# Nanobody design against a biotin carboxyl carrier protein

The target was the biotin carboxyl carrier protein of acetyl-CoA carboxylase from Actinomycetota.

Target sequence: MATIKATMPGVFYRRPSPDADPYVEEGGSFTPGQTIALIEVMKTFNELKAEDAGRITRFLIDDGDEVSMGQDIAEVDG

Starting nanobody, numbered sequentially rather than by an antibody scheme: QVQLQESGGGLVQPGGSLRLSCAASGLLFSIYRASWYRQAPGKERELVATTNWDGSSTQYADSVKGRFTISRDNAKNTVSLQMNSLKPEDTAVYYCNLRLDYYGIDYDYWGQGTQVTVSS

This is the structural model for those sequences.
């Protein structure tokens, strides 16, 4: 099972605004360069972008959760 | 490192038009609510127009509805205010504001302001 991994430690968010849909829904496809999530470090928000095309089968963490460098955040196929 | 730079202000005759622009750098612009405020001498700063993170929702002060249009371009990190049918009461310093309200994070950034003067 392939995964998308956090590229830095911080607080994870999967949407651009609390009222918005996620960048990519579970079951949704994505392309290289597409924003998957945000990782917030000390009030600075950083985009987590896909390196390859794929499909998210499920997210392993929720909005507002802390992540560590290299932690799996989503399972993918594709 | 965050910079908001307004431009487009100036002197214009009543009935004229101006387009203000605010260029943002040093932050992820596409997640911020963008707004224009103004402050006339001796008055409180007031909201003029605001738009959500993707530009899909806008709100205007009653005094400018139908005359002003806020827009944003997330690819260029800009927010603009098209001001038409300008009146002397629109004379003020106009400020760009970016506000983040995201899961317990609540802060904003302000530009330095650009003067708009509507006078014959």
């Amino acid at each position: 099972m392939a995964t998308i991994k956090a590229t830095m430690p911080g607080v994870f968010y999967r949407r651009p605004s609390p009222d918005a849909d996620p960048y990519v829904e579970e079951g949704g496809s994505f392309t290289p360069g597409q924003t998957i999530a945000l990782i917030e470090v000390m009030k600075t928000f950083n985009e987590l972008k896909a390196e390859d095309a794929g499909r998210i089968t499920r997210f392993l963490i929720d909005d507002g959760d802390e992540v560590s460098m290299g932690q799996d955040i989503a399972e993918v196929d594709g | 490192q965050v910079q908001l730079q307004e431009s487009g202000g100036g002197l214009v005759q009543p009935g004229g038009s101006l387009r203000l622009s605010c260029a943002a750098s040093g932050l992820l612009f596409s997640i911020y609510r963008a707004s224009w405020y103004r402050q006339a001498p001796g008055k409180e700063r007031e909201l003029v127009a605001t738009t959500n993170w993707d530009g899909s929702s806008t709100q205007y002060a009653d005094s400018v509805k139908g005359r002003f249009t806020i827009s944003r371009d997330n690819a260029k990190n800009t927010v603009s205010l098209q001001m038409n049918s300008l009146k002397p009461e629109d004379t003020a310093v106009y400020y760009c504001n970016l506000r983040l309200d995201y899961y317990g994070i609540d802060y904003d950034y302000w530009g330095q302001g650009t003067q708009v003067t509507v006078s014959s």

All structures and binding effects described here came from computation, not measurement.

Round 1. D101I/Y102V altered CDR3 of the starting design, the first parent. D101 had grazed target P18, while Y102 had packed against target Y13, S17, P18 and F45 and hydrogen-bonded to the R15 backbone. Predicted affinity fell sharply, and no binding position could be placed with confidence. Valine offers neither tyrosine's reach nor its hydroxyl, though D101I may also have contributed.

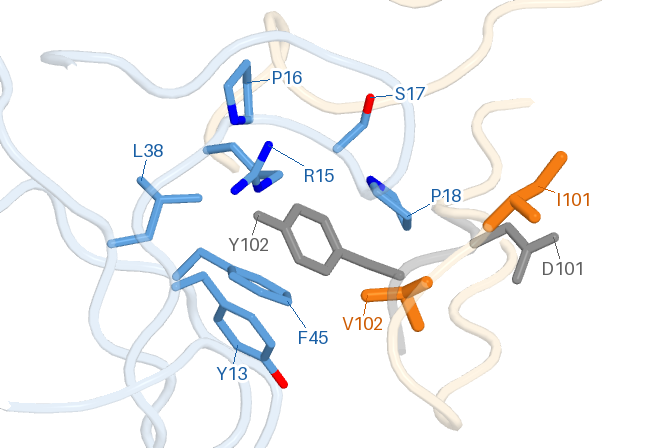
Y102V/D101I near target Y13, R15, P18 and F45, with old side chains gray, new ones orange and target residues blue. Dashes in these pictures mark polar contacts in a single prediction; some don't hold up in repeat predictions, and the text doesn't count them.

Round 2. W53R/Y102G replaced the same tyrosine and a CDR2 tryptophan that had rested on the target's P16, S17 and A20 loop residues. The design came out behind in the prediction, without a reliable pose. Both changes removed rings that had covered prolines, a probable loss of nonpolar packing.

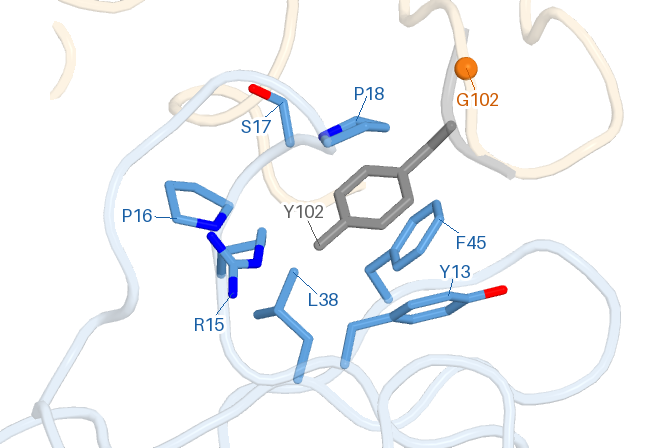
Y102G beside target Y13, R15, P18 and F45.

Round 3. W53K/Y107G changed that tryptophan again, along with CDR3 Y107, which had leaned on target K43. The modelled interface deteriorated badly and its placement became uncertain. A flexible lysine probably substituted poorly for a flat ring, and glycine left no side chain for K43.

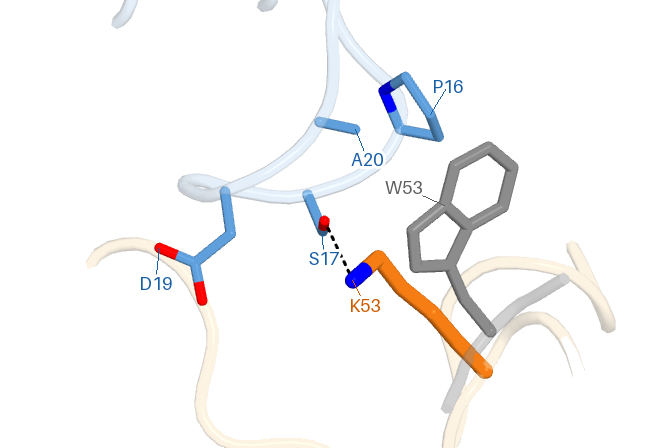
W53K beside target P16, S17 and A20.

Round 4. Y102W/Y107L changed the tyrosines that had met the target's Y13, P18 and F45 patch and its K43, respectively. Predicted affinity rose, making this the parent. W102 lacked the backbone hydrogen bond but added packing on target R15, P16 and L38, while binder I31 lost touch with L38. L107 still met K43. Broader ring coverage may have helped, as may leucine's fit against lysine's hydrocarbon stem.

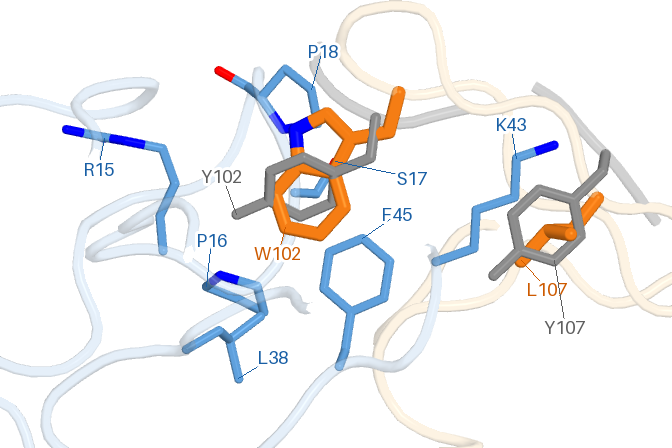
Y102W/Y107L with target P16, P18, L38, K43 and F45.

Round 5. W102Y/I105V reversed the broadly packed tryptophan and shortened CDR3 I105, which had touched target E40 and F45. The modelled interface improved, and both changes were kept. Y102 packed on target S17 and P18 and hydrogen-bonded to the P16 backbone, while V105 met K43 and F45. Binder I31 regained L38, and binder Y103 formed hydrogen bonds with Y13 and the R15 backbone. The smaller residues may have let CDR3 settle differently.

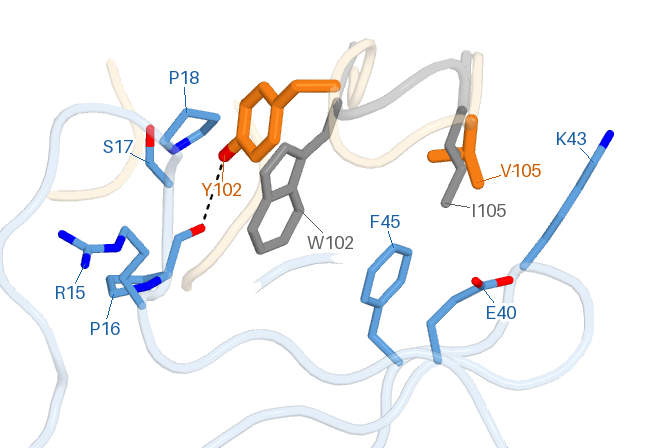
W102Y/I105V with target P16, P18, E40, K43 and F45.

Round 6. V105L/D108N enlarged the valine lying against target K43 and F45 and neutralized a CDR3 aspartate with no steady target contact. This variant was predicted to bind more weakly. L105 additionally reached target E40, and N108 stayed off the interface. Nonpolar bulk beside a carboxylate may have been unfavorable, although D108N could have affected the loop.

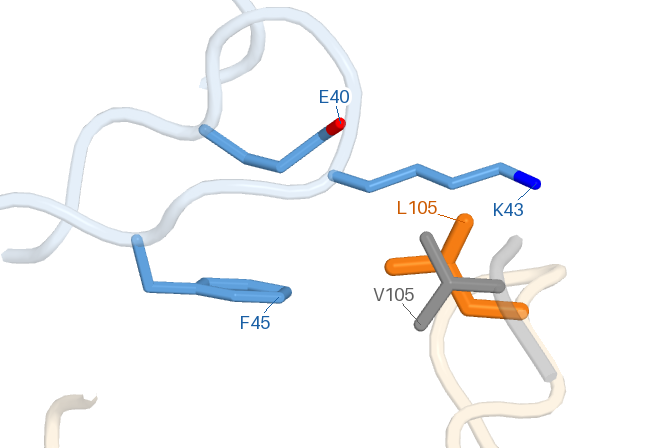
V105L beside target E40, K43 and F45.

Round 7. S57K/D106E changed a CDR2 and a CDR3 residue, neither in steady contact with the target. The design came out ahead in the prediction and became the parent. K57 remained out of contact, and E106 only brushed target K43. Binder Y102 added packing on Y13 and L38 and moved its hydrogen bond from the P16 backbone to that of R15, while binder Y103 lost its hydrogen bonds. Charge attraction to K43 was possible, but the contacts did not clearly explain the gain.

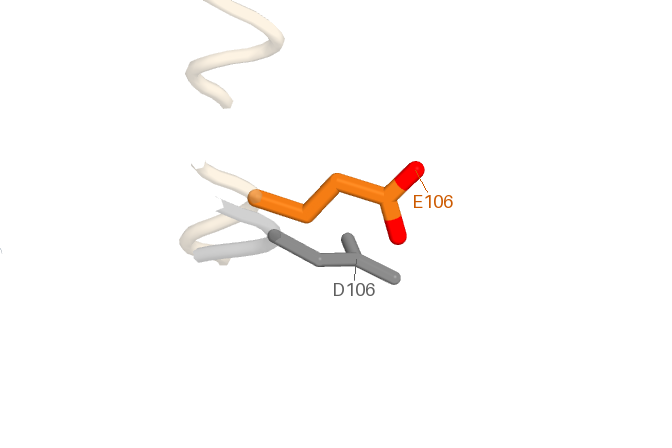
D106E, with no target residue close enough to be drawn.

Round 8. L28Y/Y102F enlarged CDR1 L28, which had touched target E47, and removed the hydroxyl from the tyrosine bonded to target R15. Predicted affinity fell. Y28 added packing on L38 and F45 and a hydrogen bond to E47. F102 kept most of its packing and gained P16, but lost L38 and the hydrogen bond. That bond may have mattered more than the new CDR1 contacts.

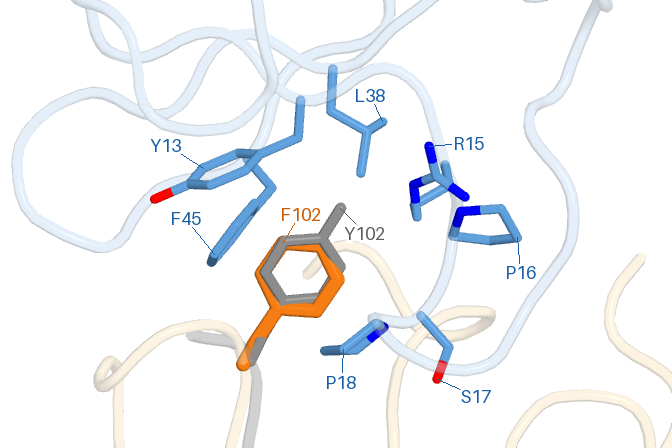
Y102F among target Y13, R15, P16, P18 and F45.

Round 9. L28I/Y102K altered the same contacts, at target E47 and the patch around Y13 and F45. The design was predicted to bind far more weakly, with no dependable pose. The likelier cause was lysine, which would bring a charge to a largely nonpolar surface near target R15.

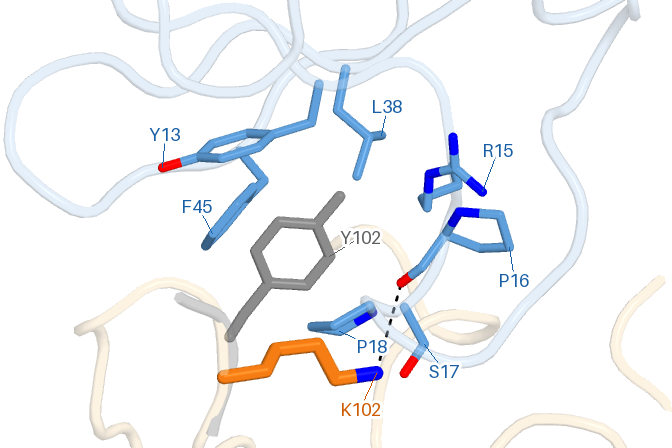
Y102K near target Y13, R15, P18 and F45.

Round 10. I31V/Y102R shortened CDR1 I31, which had packed on target P16, L38 and F45, and replaced the tyrosine sharing L38 and F45 with it. The modelled interface deteriorated severely, leaving the binding position unresolved. Arginine presumably shared lysine's drawbacks, and valine may have left a gap.

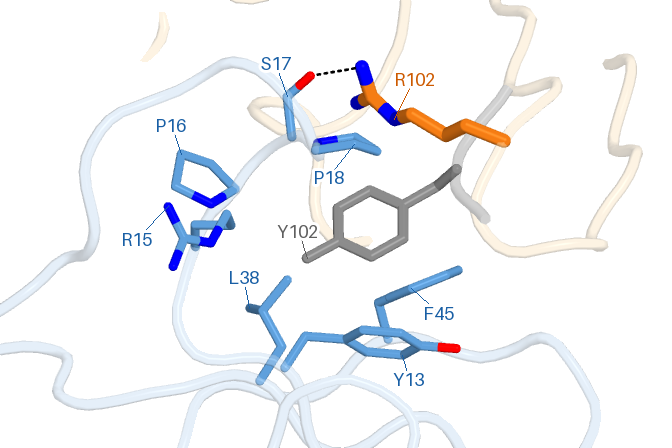
Y102R near target Y13, R15, L38 and F45.

Round 11. I31W/D101M changed the isoleucine on target P16, L38 and F45 and the aspartate that skimmed P18. Predicted affinity fell steeply, and no trustworthy complex emerged. Tryptophan may have been too bulky, or D101 may have been needed to shape CDR3.

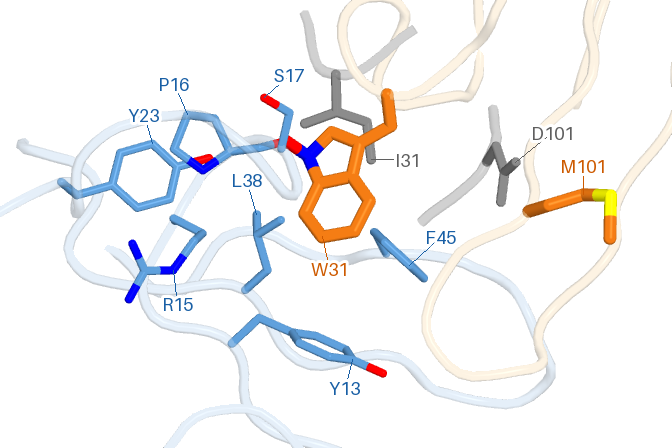
I31W/D101M near target Y13, P16, L38 and F45.

Round 12. L28Q/I31M replaced the CDR1 residues that had touched target E47 and the P16, L38 and F45 cluster. The pair came out far behind in the prediction, with its placement in doubt. Trading compact, branched side chains for flexible ones, one of them polar, plausibly loosened the fit.

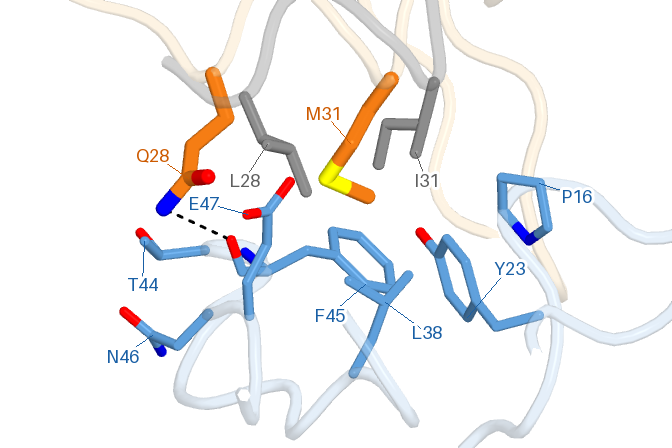
I31M/L28Q near target P16, L38, F45 and E47.

Round 13. L28I/W53Y made conservative substitutions opposite target E47 and the P16 to A20 loop. The modelled interface deteriorated. I28 touched F45 and N46 as well as E47, and Y53 kept all of tryptophan's partners. The contacts gave no clear reason, though a smaller ring may have covered the loop less fully.

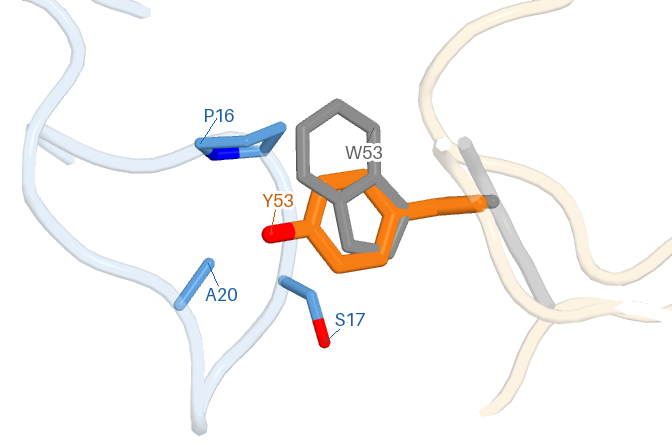
W53Y against target P16, S17 and A20.

Round 14. Y102E/V105T put polar side chains where tyrosine had spanned the target's Y13 and F45 patch and valine had met K43 and F45. Predicted affinity fell a long way. E102 retained only P18, while T105 kept F45, lost K43 and hydrogen-bonded to E40. Binder Y103 gained hydrogen bonds to the R15 and S17 backbone, but these apparently could not replace the ring's packing.

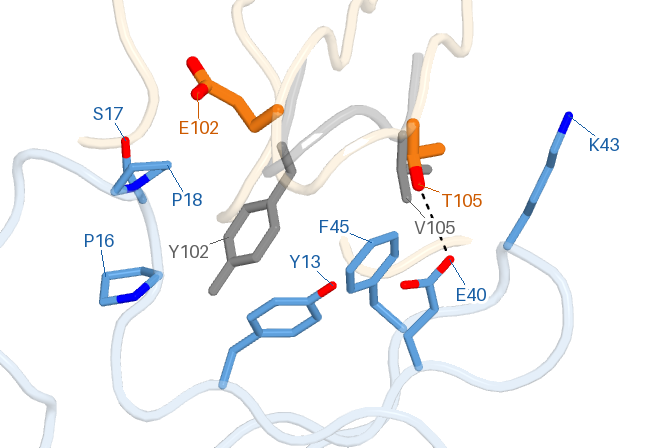
Y102E/V105T with target Y13, P18, E40, K43 and F45.

Round 15. I31P/Y103H changed the isoleucine on target P16, L38 and F45 and a CDR3 tyrosine on target Y13 and P18. The result was predicted to bind much more weakly. P31 kept L38 and made a backbone hydrogen bond to S17, but left P16 and F45. H103 exchanged P18 for D63, and binder Y102 lost L38. Thinner nonpolar coverage was the likely cost.

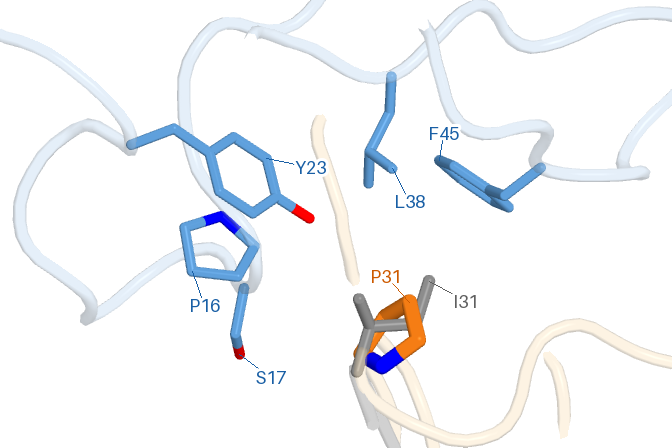
I31P near target P16, S17, L38 and F45.

Round 16. L28W/D101N altered the leucine on target E47 and the aspartate at the edge of P18. This design came out well behind in the prediction and could not be positioned reliably. Tryptophan may have crowded the site. Every variant lacking D101 had also fared badly, hinting at a structural role, though always alongside another change.

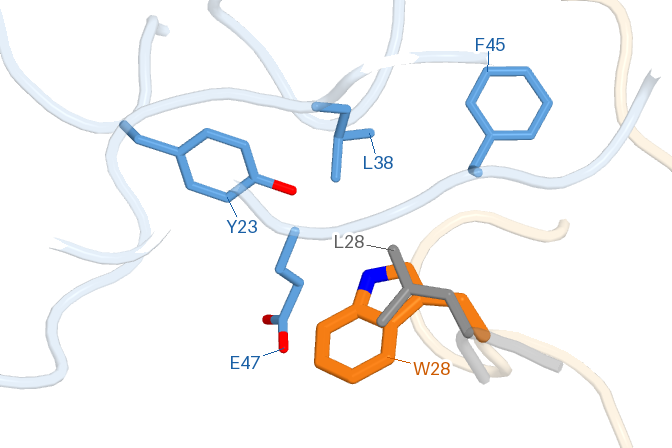
L28W near target L38, F45 and E47.

Round 17. L28I/Y103L changed the residues on target E47 and on target Y13 and P18. The modelled interface deteriorated greatly. I28 again added F45 and N46, L103 kept both partners, and binder Y102 traded L38 for P16. The contacts explained little, but leucine may have matched the Y13 and P18 rings less well than tyrosine.

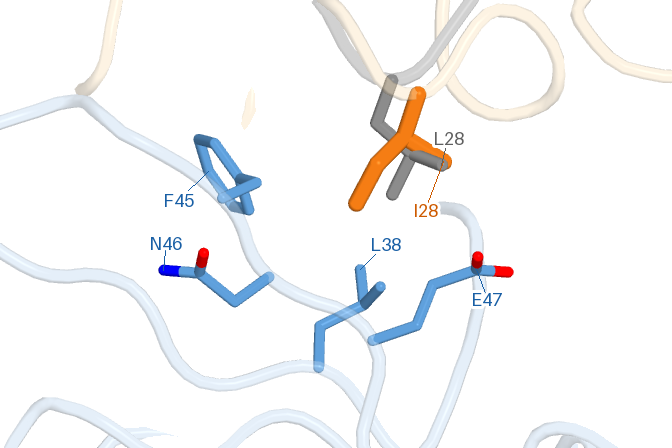
L28I beside target F45, N46 and E47.

Round 18. W53S/V105L shrank the tryptophan on target P16, S17 and A20 and enlarged the valine on target K43 and F45. Predicted affinity fell heavily. S53 barely reached S17, and L105 again met E40. Binder Y102 and Y103 picked up P16 and D63, respectively. The loss exceeded that in round 6, which shared V105L, pointing toward the missing tryptophan.

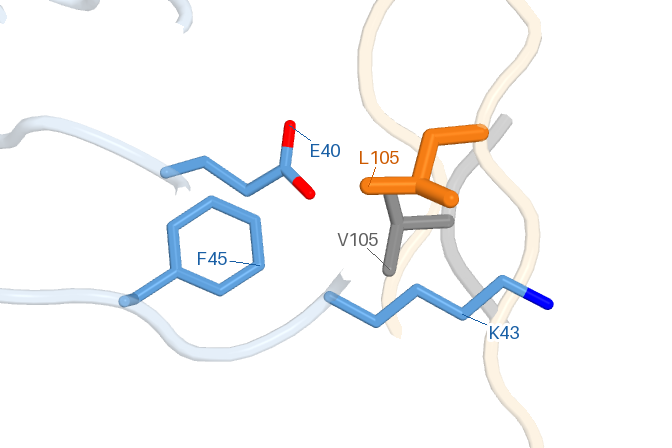
V105L against target E40, K43 and F45.

The best design was the parent from round 7, carrying S57K/I105V/D106E/Y107L. It was predicted to bind far more tightly than the start, with a confidently modelled interface.

Final sequence: QVQLQESGGGLVQPGGSLRLSCAASGLLFSIYRASWYRQAPGKERELVATTNWDGSKTQYADSVKGRFTISRDNAKNTVSLQMNSLKPEDTAVYYCNLRLDYYGVELDYWGQGTQVTVSS

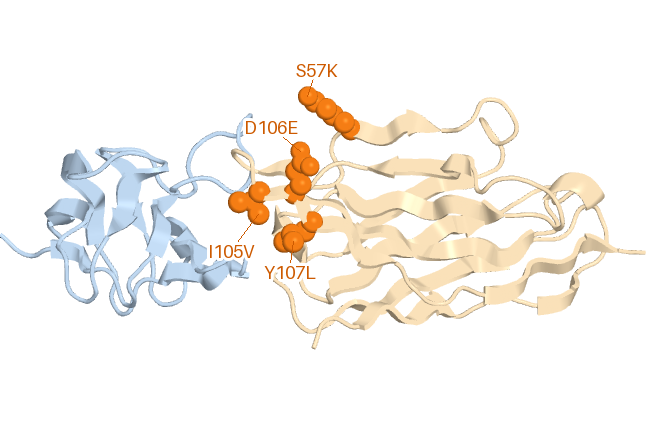
The final complex, with the target pale blue, the binder pale orange and side chains differing from the start as orange spheres.

The predictions favored nonpolar coverage of the target's P16 to P18 loop and neighboring Y13, L38 and F45. Binder position 102 called for a large aromatic residue: tryptophan was accommodated, but the best design used tyrosine, which also hydrogen-bonded to the R15 backbone. Around it, the preferred binder residues were W53 over P16, S17 and A20, Y103 on Y13 and P18, I31 on P16, L38 and F45, L100 on F45, and L28 on E47. Near target K43, the best design combined compact V105 and aliphatic L107 with acidic E106.

The predictions argued against small or charged residues at 53 or 102, leucine or threonine at 105, and replacing L28, I31, D101 or Y103. Because all changes came in pairs, these single-position preferences remained inferences. Added hydrogen bonds did not rescue designs that had given up the central packing.